Substitutions in an antibody Fv designed against a bacterial ABM domain-containing protein

A single serine, the only loop residue in an otherwise helical site, marked the surface examined on this bacterial ABM domain-containing protein. All structures and binding outcomes were computed, not measured.

Target: MIIILARINVRPEKRRELRLTFQAIVEQLRKERGCLRANFYQAAENENEFLVVEEWATHKDTNDHLASDLITVLIGAGSLMVRPPEIMIHTVNNSKKFGSDYQ

Starting Fv: VH: QVQLVQSGAEVKKPGASVKVSCKASGYTFTDYSISWVRQAPGQGLEWMGVILLGILTLYAQKLQGRVTMTTDTSTSTAYMELRSLRSDDTAVYYCARGHGTGPGVWGQGTTVTVSS VL: DIQMTQSPSSLSASVGDRVTITCRASEDVYFFLSWYQQKPGKAPKLLIYAASRLATGVPSRFSGSGSGTDFTLTISSLQPEDFATYYCQQQYNGFTFGQGTKLEIK

A model of the two together, with the target as the first chain:
């Protein structure tokens, strides 16, 4: 499983536009092969900070996503940001739901 | 099949405006981005701008202030309007859909001639 | 704007030759680079996207490589229908094209 985290700092005057853009982005992400989850969050402690969380089934699905037209939309949305988004890609070797060991 | 069909050739005088249409078919219009590209006679390709998922529009810096790109989702049609035309705006104007998960698709081109 | 410089501007080659065309970006564009083929009087066709991915329906003799600022399009065995002008385009910032490479068949 692969997790992608994009940390975003919006220009305050562009906050509504960024919110609408990323709502559309995550709707499209959920349609892509191998996307297990995609969510867009606003930080409670700073209304101009956002996080995109993506979960992908395989490296192949992730690589196909990173080569898609949708990734250029995410990059193009940088025009709404104070600085380029910080994008981290995590390969998950092991996942365990909290408390599952006792069932 | 996926198609982009553009409006017909136009002849304009300097200072006028032109609006080129690009009608899409064979796919969900709002799922893809539409780019506009032009080519002056005997010259290379020049990117003009893109409408990303019908939401975010980016323009080439050279054309900022003279170009407007819009969509009409009810007719699956993209539009490009170039204002304050000059003779060096004479070109073939193309619309193109992003590559996504399928082949890149281009319109047939629209010749715009700007002459005095 | 990111400038894209192609080399050579033109070349002549024979059927069966291996042909290499290069594209250099003025700034890092990572892997966000596409290659297009254009024949006279026709719209461009996408050949390669994301630096190295072959577009649907494109013959396997076409390949792309590179990342960052230096990119290469290779035709492993030139065919008569490959006579065209080739363009690179960066899709990272401003979506700019290279000036083109005209490929002529001897």
């Amino acid at each position: 499983m692969i997790i992608i985290l994009a940390r975003i700092n919006v220009r305050p005057e562009k906050r509504r536009e960024l919110r609408l853009t990323f709502q559309a982005i995550v709707e499209q992400l959920r349609k892509e092969r191998g996307c297990l989850r995609a969510n867009f969050y606003q930080a409670a402690e700073n209304e101009n900070e956002f996080l995109v969380v993506e979960e992908w089934a395989t490296h192949k699905d992730t690589n196909d996503h990173l080569a898609s037209d949708l990734i250029t939309v995410l990059i193009g949305a940088g025009s709404l940001m104070v600085r380029p988004p910080e994008i981290m890609i995590h390969t998950v070797n092991n996942s365990k739901k909290f408390g599952s060991d006792y069932q | 099949q996926v198609q982009l069909v553009q409006s017909g050739a136009e002849v304009k005088k300097p200072g006028a405006s032109v609006k080129v249409s690009c009608k899409a078919s064979g796919y969900t219009f709002t799922d893809y981005s539409i780019s506009w590209v032009r080519q002056a006679p005997g010259q290379g390709l020049e990117w003009m701008g893109v409408i990303l998922l019908g939401i975010l529009t980016l323009y080439a810096q050279k054309l900022q202030g003279r170009v407007t790109m819009t969509t009409d989702t009810s007719t699956s049609t993209a539009y490009m309007e170039l204002r304050s035309l000059r003779s060096d705006d004479t070109a073939v104007y193309y619309c193109a859909r992003g590559h996504g998960t399928g082949p890149g698709v281009w319109g047939q081109g629209t010749t715009v001639t700007v002459s005095s | 704007d990111i400038q894209m410089t192609q080399s050579p501007s033109s070349l002549s080659a024979s059927v069966g030759d291996r042909v290499t065309i290069t594209c250099r970006a003025s700034e890092d564009v990572y892997f966000f680079l596409s290659w297009y083929q254009q024949k006279p009087g026709k719209a461009p066709k996408l050949l390669i996207y994301a630096a190295s991915r072959l577009a649907t329906g494109v013959p396997s003799r076409f390949s792309g490589s590179g990342s960052g600022t230096d990119f290469t399009l290779t035709i492993s065995s030139l065919q008569p229908e490959d006579f065209a002008t080739y363009y690179c385009q960066q899709q990272y910032n401003g979506f700019t094209f290279g000036q083109g490479t005209k490929l002529e068949i001897k």

The prefixes H: and L: denote the antibody's heavy and light chains, and unprefixed residues belong to the target. Numbering is sequential along each chain. Each mutant was made from, and compared with, the current lead, initially the starting Fv.

(1) L:Phe31→Val and L:Tyr49→Asp replaced rings that lay against Leu66 and Ala67, respectively. Relative to the current lead, predicted binding was worse. Neither new residue kept a steady contact, and neighbouring light-chain contacts with Asn63, Ala67 and Ile71 disappeared. The shorter side chains probably left this patch poorly covered.

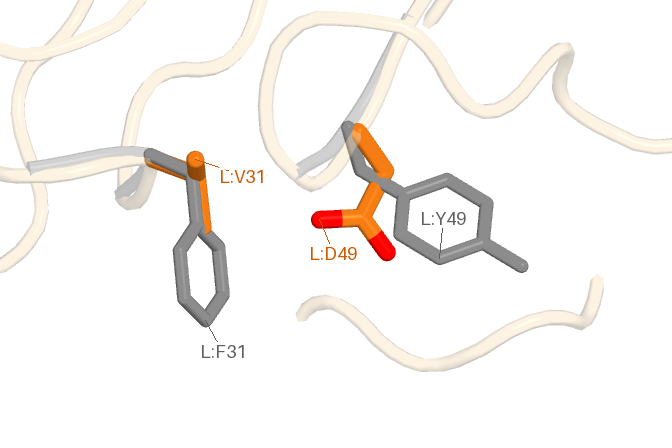
L:Phe31→Val and L:Tyr49→Asp, with the old binder laid onto the new pose and no target residue near enough to draw; close-ups show old side chains gray, new ones orange and target residues blue. In every panel, a dashed line is a polar contact in that particular model; the description keeps to bonds found in a majority of the models.

(2) L:Tyr30→Ile changed a residue with no steady target contact, and L:Phe31→Tyr the ring on Leu66. The mutant was predicted to bind better and became the current lead. L:Ile30 made no steady contact either, whereas L:Tyr31 kept the packing and added a hydrogen bond to the Leu66 backbone. Its hydroxyl was the likelier source of the gain, although it was not tested alone.

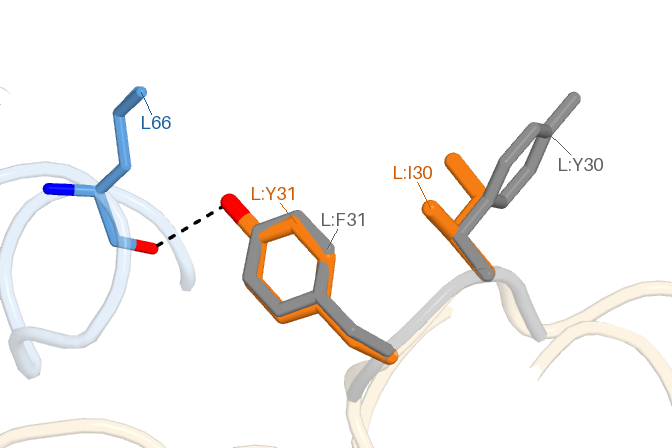
L:Phe31→Tyr and L:Tyr30→Ile, with Leu66.

(3) H:Asp31→Ser, H:Leu56→Phe, L:Tyr49→Glu and L:Phe95→Leu were combined. H:Asp31 had hydrogen-bonded to Gln28 and formed a salt bridge with Lys31, while H:Leu56 had rested on Thr21, Ala77 and Leu80. L:Tyr49 had grazed Ala67, and L:Phe95 had met Thr72. The set appeared highly detrimental to predicted binding and was dropped. No reliable complex was modelled, so the cause could not be located.

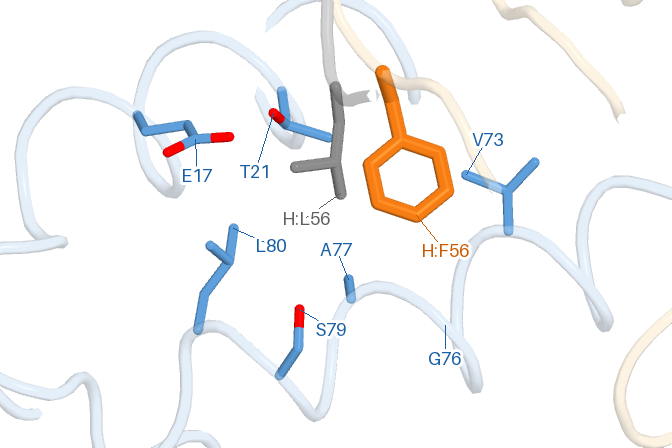
H:Leu56→Phe, with Glu17, Thr21, Val73, Gly76, Ala77, Ser79 and Leu80.

(4) H:Leu56→Ala and H:Gly98→Ala accompanied L:Tyr31→Leu and L:Phe32→Arg. The old heavy-chain residues had covered the Thr21, Ala77 and Leu80 patch and brushed Asp69, respectively; the light-chain rings had engaged Leu66, Ile71 and Ile75. Against the current lead, the prediction was far worse. The pose shifted, both alanines made only marginal contact, and L:Leu31 made none steadily. L:Arg32 hydrogen-bonded to Thr72 and the backbone of Leu66, Ala67 and Ser68, which apparently could not offset the lost hydrophobic packing.

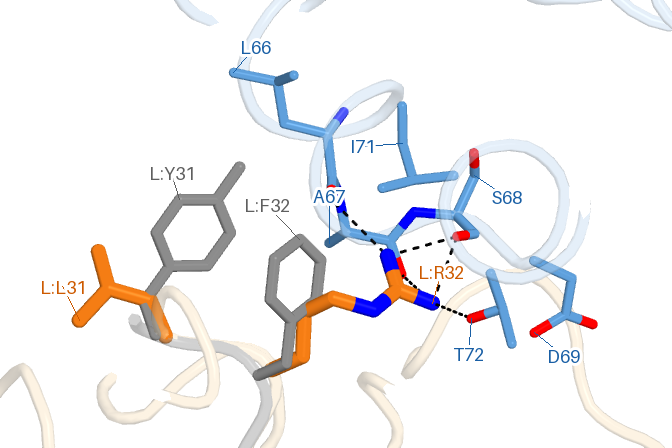
L:Phe32→Arg and L:Tyr31→Leu, with the old binder laid onto the new pose, near Leu66, Ala67, Ser68, Asp69, Ile71 and Thr72.

(5) H:Gly100→Glu altered a backbone-to-backbone hydrogen-bond partner of Asp69, and L:Tyr31→Arg replaced the ring on Leu66. The mutant was expected to bind far worse. In a shifted pose, H:Glu100 only skimmed Ser68 and Asp69, L:Arg31 found no steady partner, and H:Asp31 lost Gln28 and Lys31. Bulk and negative charge beside Asp69 may have compounded the loss of the ring.

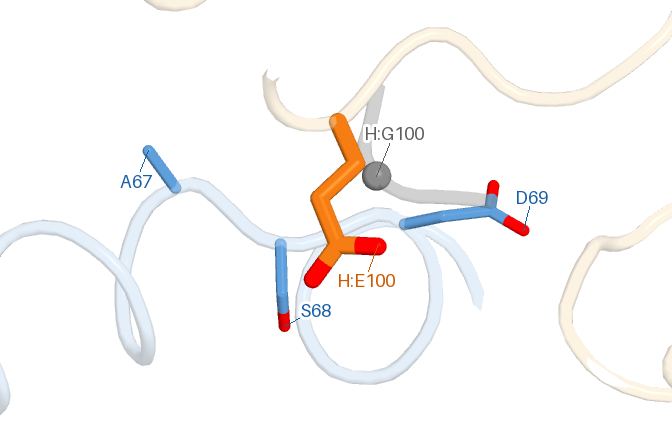
H:Gly100→Glu, with Ala67, Ser68 and Asp69.

(6) H:Leu52→Phe enlarged a residue lying on Val73 and Gly76, while L:Tyr92→Phe removed the hydroxyl from a ring on Ile75. The pair appeared beneficial to predicted binding and was carried forward. H:Phe52 additionally reached Thr72, and L:Phe92 stayed on Ile75. Glycine leaves a helix surface open, which may have suited the broad ring, though the two contributions were not separated.

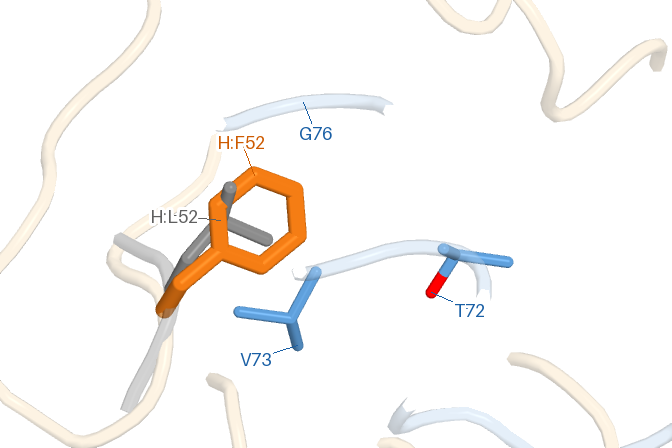
H:Leu52→Phe, with Thr72, Val73 and Gly76.

(7) H:Ile55→Ala shortened a side chain that touched Leu20, and H:Thr101→Val changed one without steady contact. Compared with the current lead, modelled binding was far worse. H:Ala55 merely brushed Glu17 and Thr21, as H:Val101 did Ala67. H:Phe52 lost Gly76, and H:Gly100 a hydrogen bond to Asp69. Alanine was plausibly too short to reach Leu20.

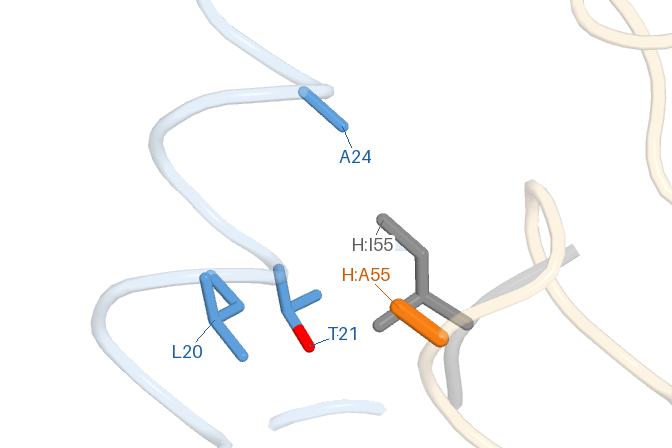
H:Ile55→Ala, with Leu20, Thr21 and Ala24.

(8) H:Leu58→Glu and H:Gly100→Ile replaced a leucine over Gly76 and the glycine whose backbone bonded to Asp69. The mutant was predicted to bind far worse, and no dependable pose emerged. A branched side chain may have crowded the approach to Asp69, but the charge introduced near Gly76 could also have contributed.

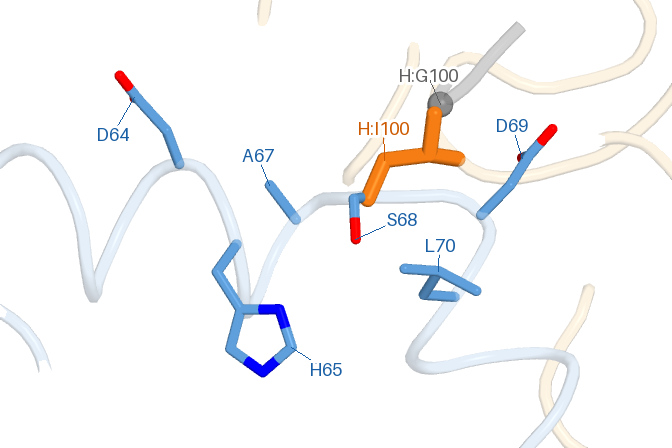
H:Gly100→Ile, laid onto the earlier design's pose, with Asp64, His65, Ala67, Ser68, Asp69 and Leu70.

(9) H:Asp31→Thr changed the partner of Gln28 and Lys31, and H:Leu58→Asn the residue over Gly76. The pair appeared detrimental to predicted binding. H:Asn58 hydrogen-bonded to Ser79 and the Gly76 backbone, but H:Thr31 only grazed Gln28 and Asp69. H:Leu53 also lost Gln28, H:Phe52 lost Thr72, and H:His99 lost its bond to Asp69. These losses seemingly outweighed the new polar contacts.

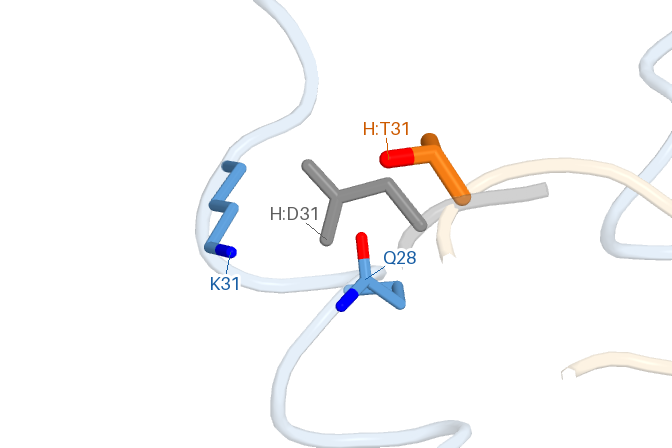
H:Asp31→Thr, with Gln28 and Lys31.

(10) H:Ile55→Phe, H:Leu58→Met, H:Gly100→Ala and L:Phe92→Tyr altered the contacts with Leu20, Gly76, Asp69 and Ile75, respectively. Set against the current lead, the prediction was far worse. The complex could not be modelled with confidence. Because L:Tyr92 had been accommodated in earlier designs, crowding by the heavy-chain substitutions was the more likely cause.

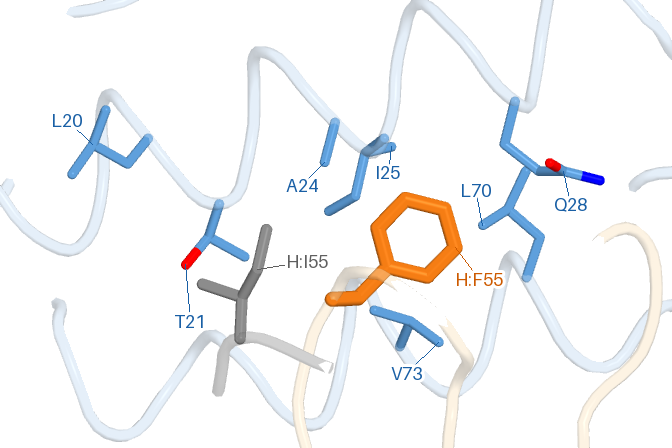
H:Ile55→Phe, with Leu20, Thr21, Ala24, Ile25, Gln28, Leu70 and Val73.

(11) H:Phe52→Leu and L:Tyr31→Phe restored starting residues in place of the ring across Thr72, Val73 and Gly76 and the tyrosine bonded to Leu66. The mutant was computed to bind far worse. H:Leu52 missed Gly76, and L:Phe31 packed against Leu66 without a hydrogen bond. New contacts with Leu70 and Ala24 elsewhere did not compensate. This suggested that the larger ring, the hydroxyl or both had driven the earlier gains.

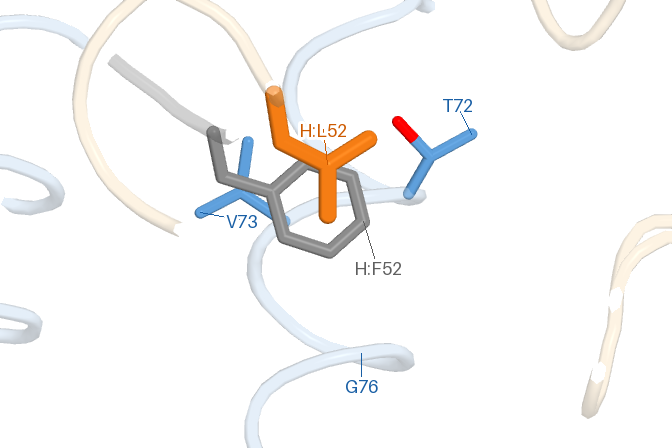
H:Phe52→Leu, with Thr72, Val73 and Gly76.

(12) H:Asp31→Ser was combined with H:His99→Tyr, H:Pro103→Asp and H:Gly104→Ala. H:Asp31 had engaged Gln28 and Lys31, and the H:His99 backbone had bonded to Asp69; the other two had no steady contact. The set appeared beneficial to predicted binding, and the mutant became the current lead. H:Tyr99 lay against Ser68 and Asp69 and hydrogen-bonded to the Ala67 backbone. H:Ser31 kept the Gln28 bond without the salt bridge, while H:Asp103 and H:Ala104 stayed clear of the target. H:Phe52 lost Thr72, and H:Gly100 gave up one bond to Asp69 but still paired with its backbone. The tyrosine's fit over the loop was a plausible, though unisolated, explanation.

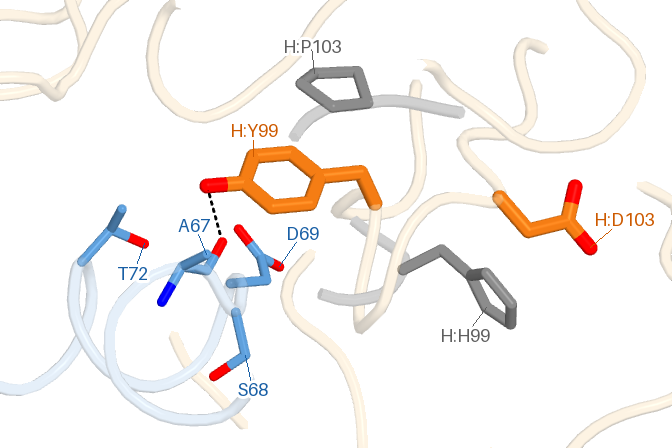
H:His99→Tyr and H:Pro103→Asp, with Ala67, Ser68, Asp69 and Thr72.

(13) H:Ile34→Met and L:Val29→Ile changed residues that had no steady target contact. Predicted binding was about equivalent to that of the current lead, which was retained. Neither replacement gained a contact, as expected for conservative changes away from the binding surface.

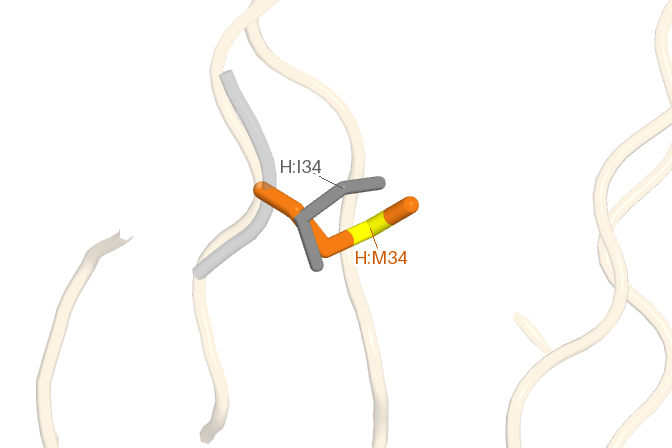
H:Ile34→Met, with no target residue near enough to draw.

(14) H:Leu58→Phe and L:Ala50→Pro replaced residues resting on Gly76 and Ala67, respectively. The mutant was predicted to bind far worse, and its placement on the target was unreliable. The ring may have been too large, or proline may have distorted the light-chain loop beside Ala67.

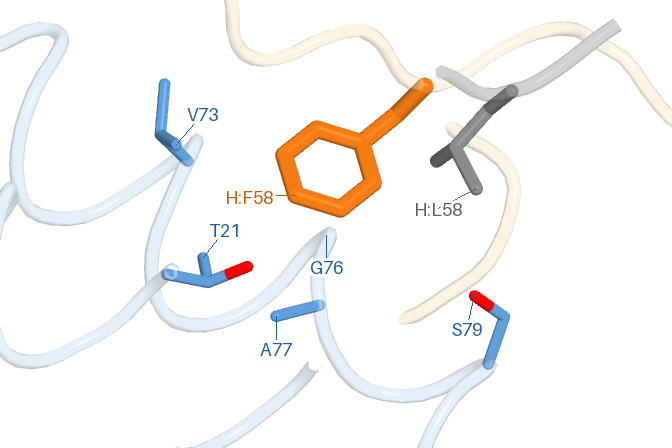
H:Leu58→Phe, with Thr21, Val73, Gly76, Ala77 and Ser79.

(15) H:Ile34→Met, at a position without steady contact, was paired with H:Leu58→Thr, at the position over Gly76. The pair appeared inconsequential for predicted binding and was not kept. Neither new residue touched the target steadily, implying that the leucine's contact with Gly76 contributed little.

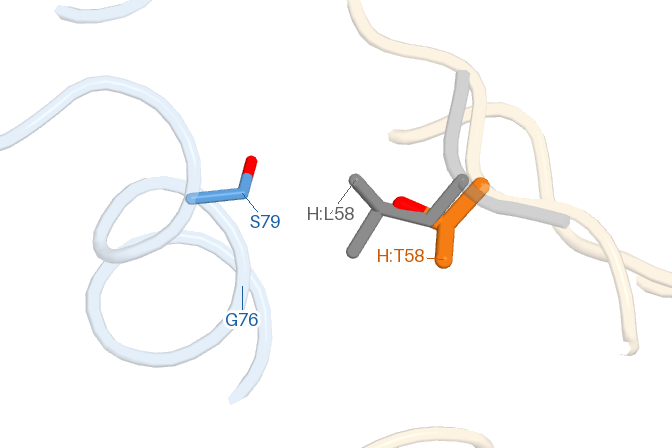
H:Leu58→Thr, with Gly76 and Ser79.

(16) H:Leu58→Thr again replaced the leucine on Gly76, now with L:Val29→Ile at a noncontacting position. Modelled binding was about level with the current lead, which stood. Both new residues lacked steady contacts; H:Ile55 gained Thr21 and H:Leu53 lost Gln28. Earlier losses involving H:Leu58 therefore probably reflected the particular replacements or their companion substitutions.

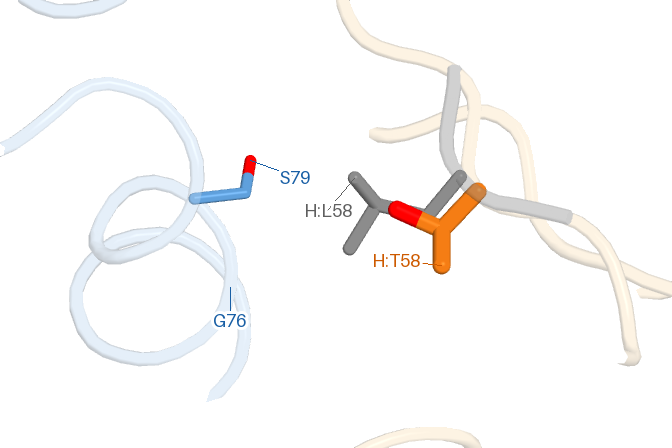
H:Leu58→Thr, with Gly76 and Ser79.

(17) H:Gly100→Lys changed the backbone partner of Asp69, and L:Gln91→Tyr a residue that just reached Thr72. The mutant was expected to bind far worse. L:Tyr91 packed against Thr72, but H:Lys100 only brushed Gln28, Asp64 and Ser68, forming no salt bridge with Asp69. H:Tyr99 paired with the Asp69 backbone but lost Ala67 and Ser68, and H:Leu53 lost Val73. Every replacement of H:Gly100 had accompanied a large predicted loss, suggesting little room for a side chain, although none was tested alone.

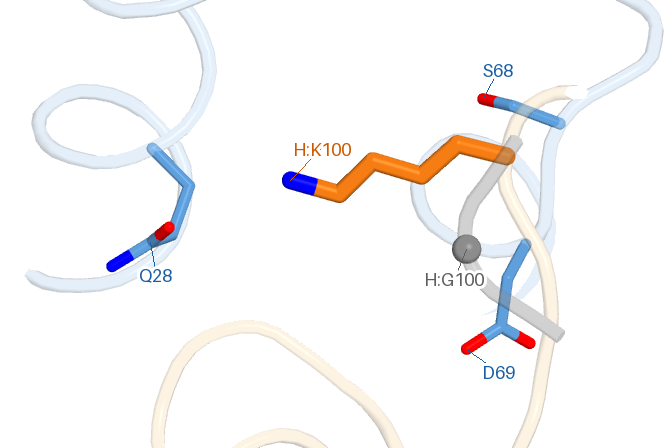
H:Gly100→Lys, with Gln28, Ser68 and Asp69.

Mutant 12 was the best design overall, with a confidently modelled interface and far better predicted binding than the starting Fv. It carried L:Tyr30→Ile, L:Phe31→Tyr, L:Tyr92→Phe, H:Asp31→Ser, H:Leu52→Phe, H:His99→Tyr, H:Pro103→Asp and H:Gly104→Ala.

Final Fv: VH: QVQLVQSGAEVKKPGASVKVSCKASGYTFTSYSISWVRQAPGQGLEWMGVIFLGILTLYAQKLQGRVTMTTDTSTSTAYMELRSLRSDDTAVYYCARGYGTGDAVWGQGTTVTVSS VL: DIQMTQSPSSLSASVGDRVTITCRASEDVIYFLSWYQQKPGKAPKLLIYAASRLATGVPSRFSGSGSGTDFTLTISSLQPEDFATYYCQQQFNGFTFGQGTKLEIK

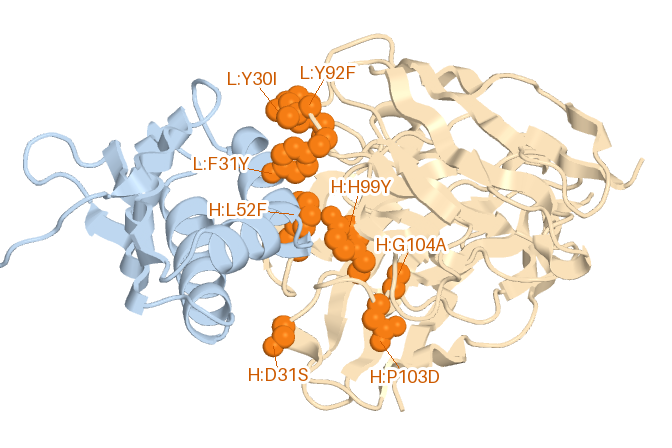
The final complex, with the target pale blue, the binder pale orange and side chains that differ from the start as orange spheres.

Taken together, the predictions favored hydrophobic cover of the target's helices. H:Phe52 lay on Val73 and Gly76, and L:Phe32 and L:Phe92 met at Ile75. Branched aliphatic side chains filled the neighbouring surface: H:Leu53 at Ala24, Ile25, Gln28 and Val73, H:Ile55 at Leu20, and H:Leu56 at Glu17, Thr21, Ala77 and Leu80.

Near the Ser68 loop, they favored tyrosines that both packed and bonded to the target backbone, L:Tyr31 at Leu66 and H:Tyr99 at Ala67, with H:Gly100 against Asp69. L:Tyr49, L:Ala50 and L:Arg53 surrounded Ala67, the arginine also engaging Asn63 and Asp64. Serine or aspartate at H:31 could bond to Gln28, and the Lys31 salt bridge seemed dispensable, as did the contact from H:Leu58.

With the caveat that substitutions were always tested in combination, the predictions disfavored any side chain at H:100, shrinking or enlarging H:Ile55 and H:Leu56, and exchanging the light chain's contacting rings for smaller or charged residues.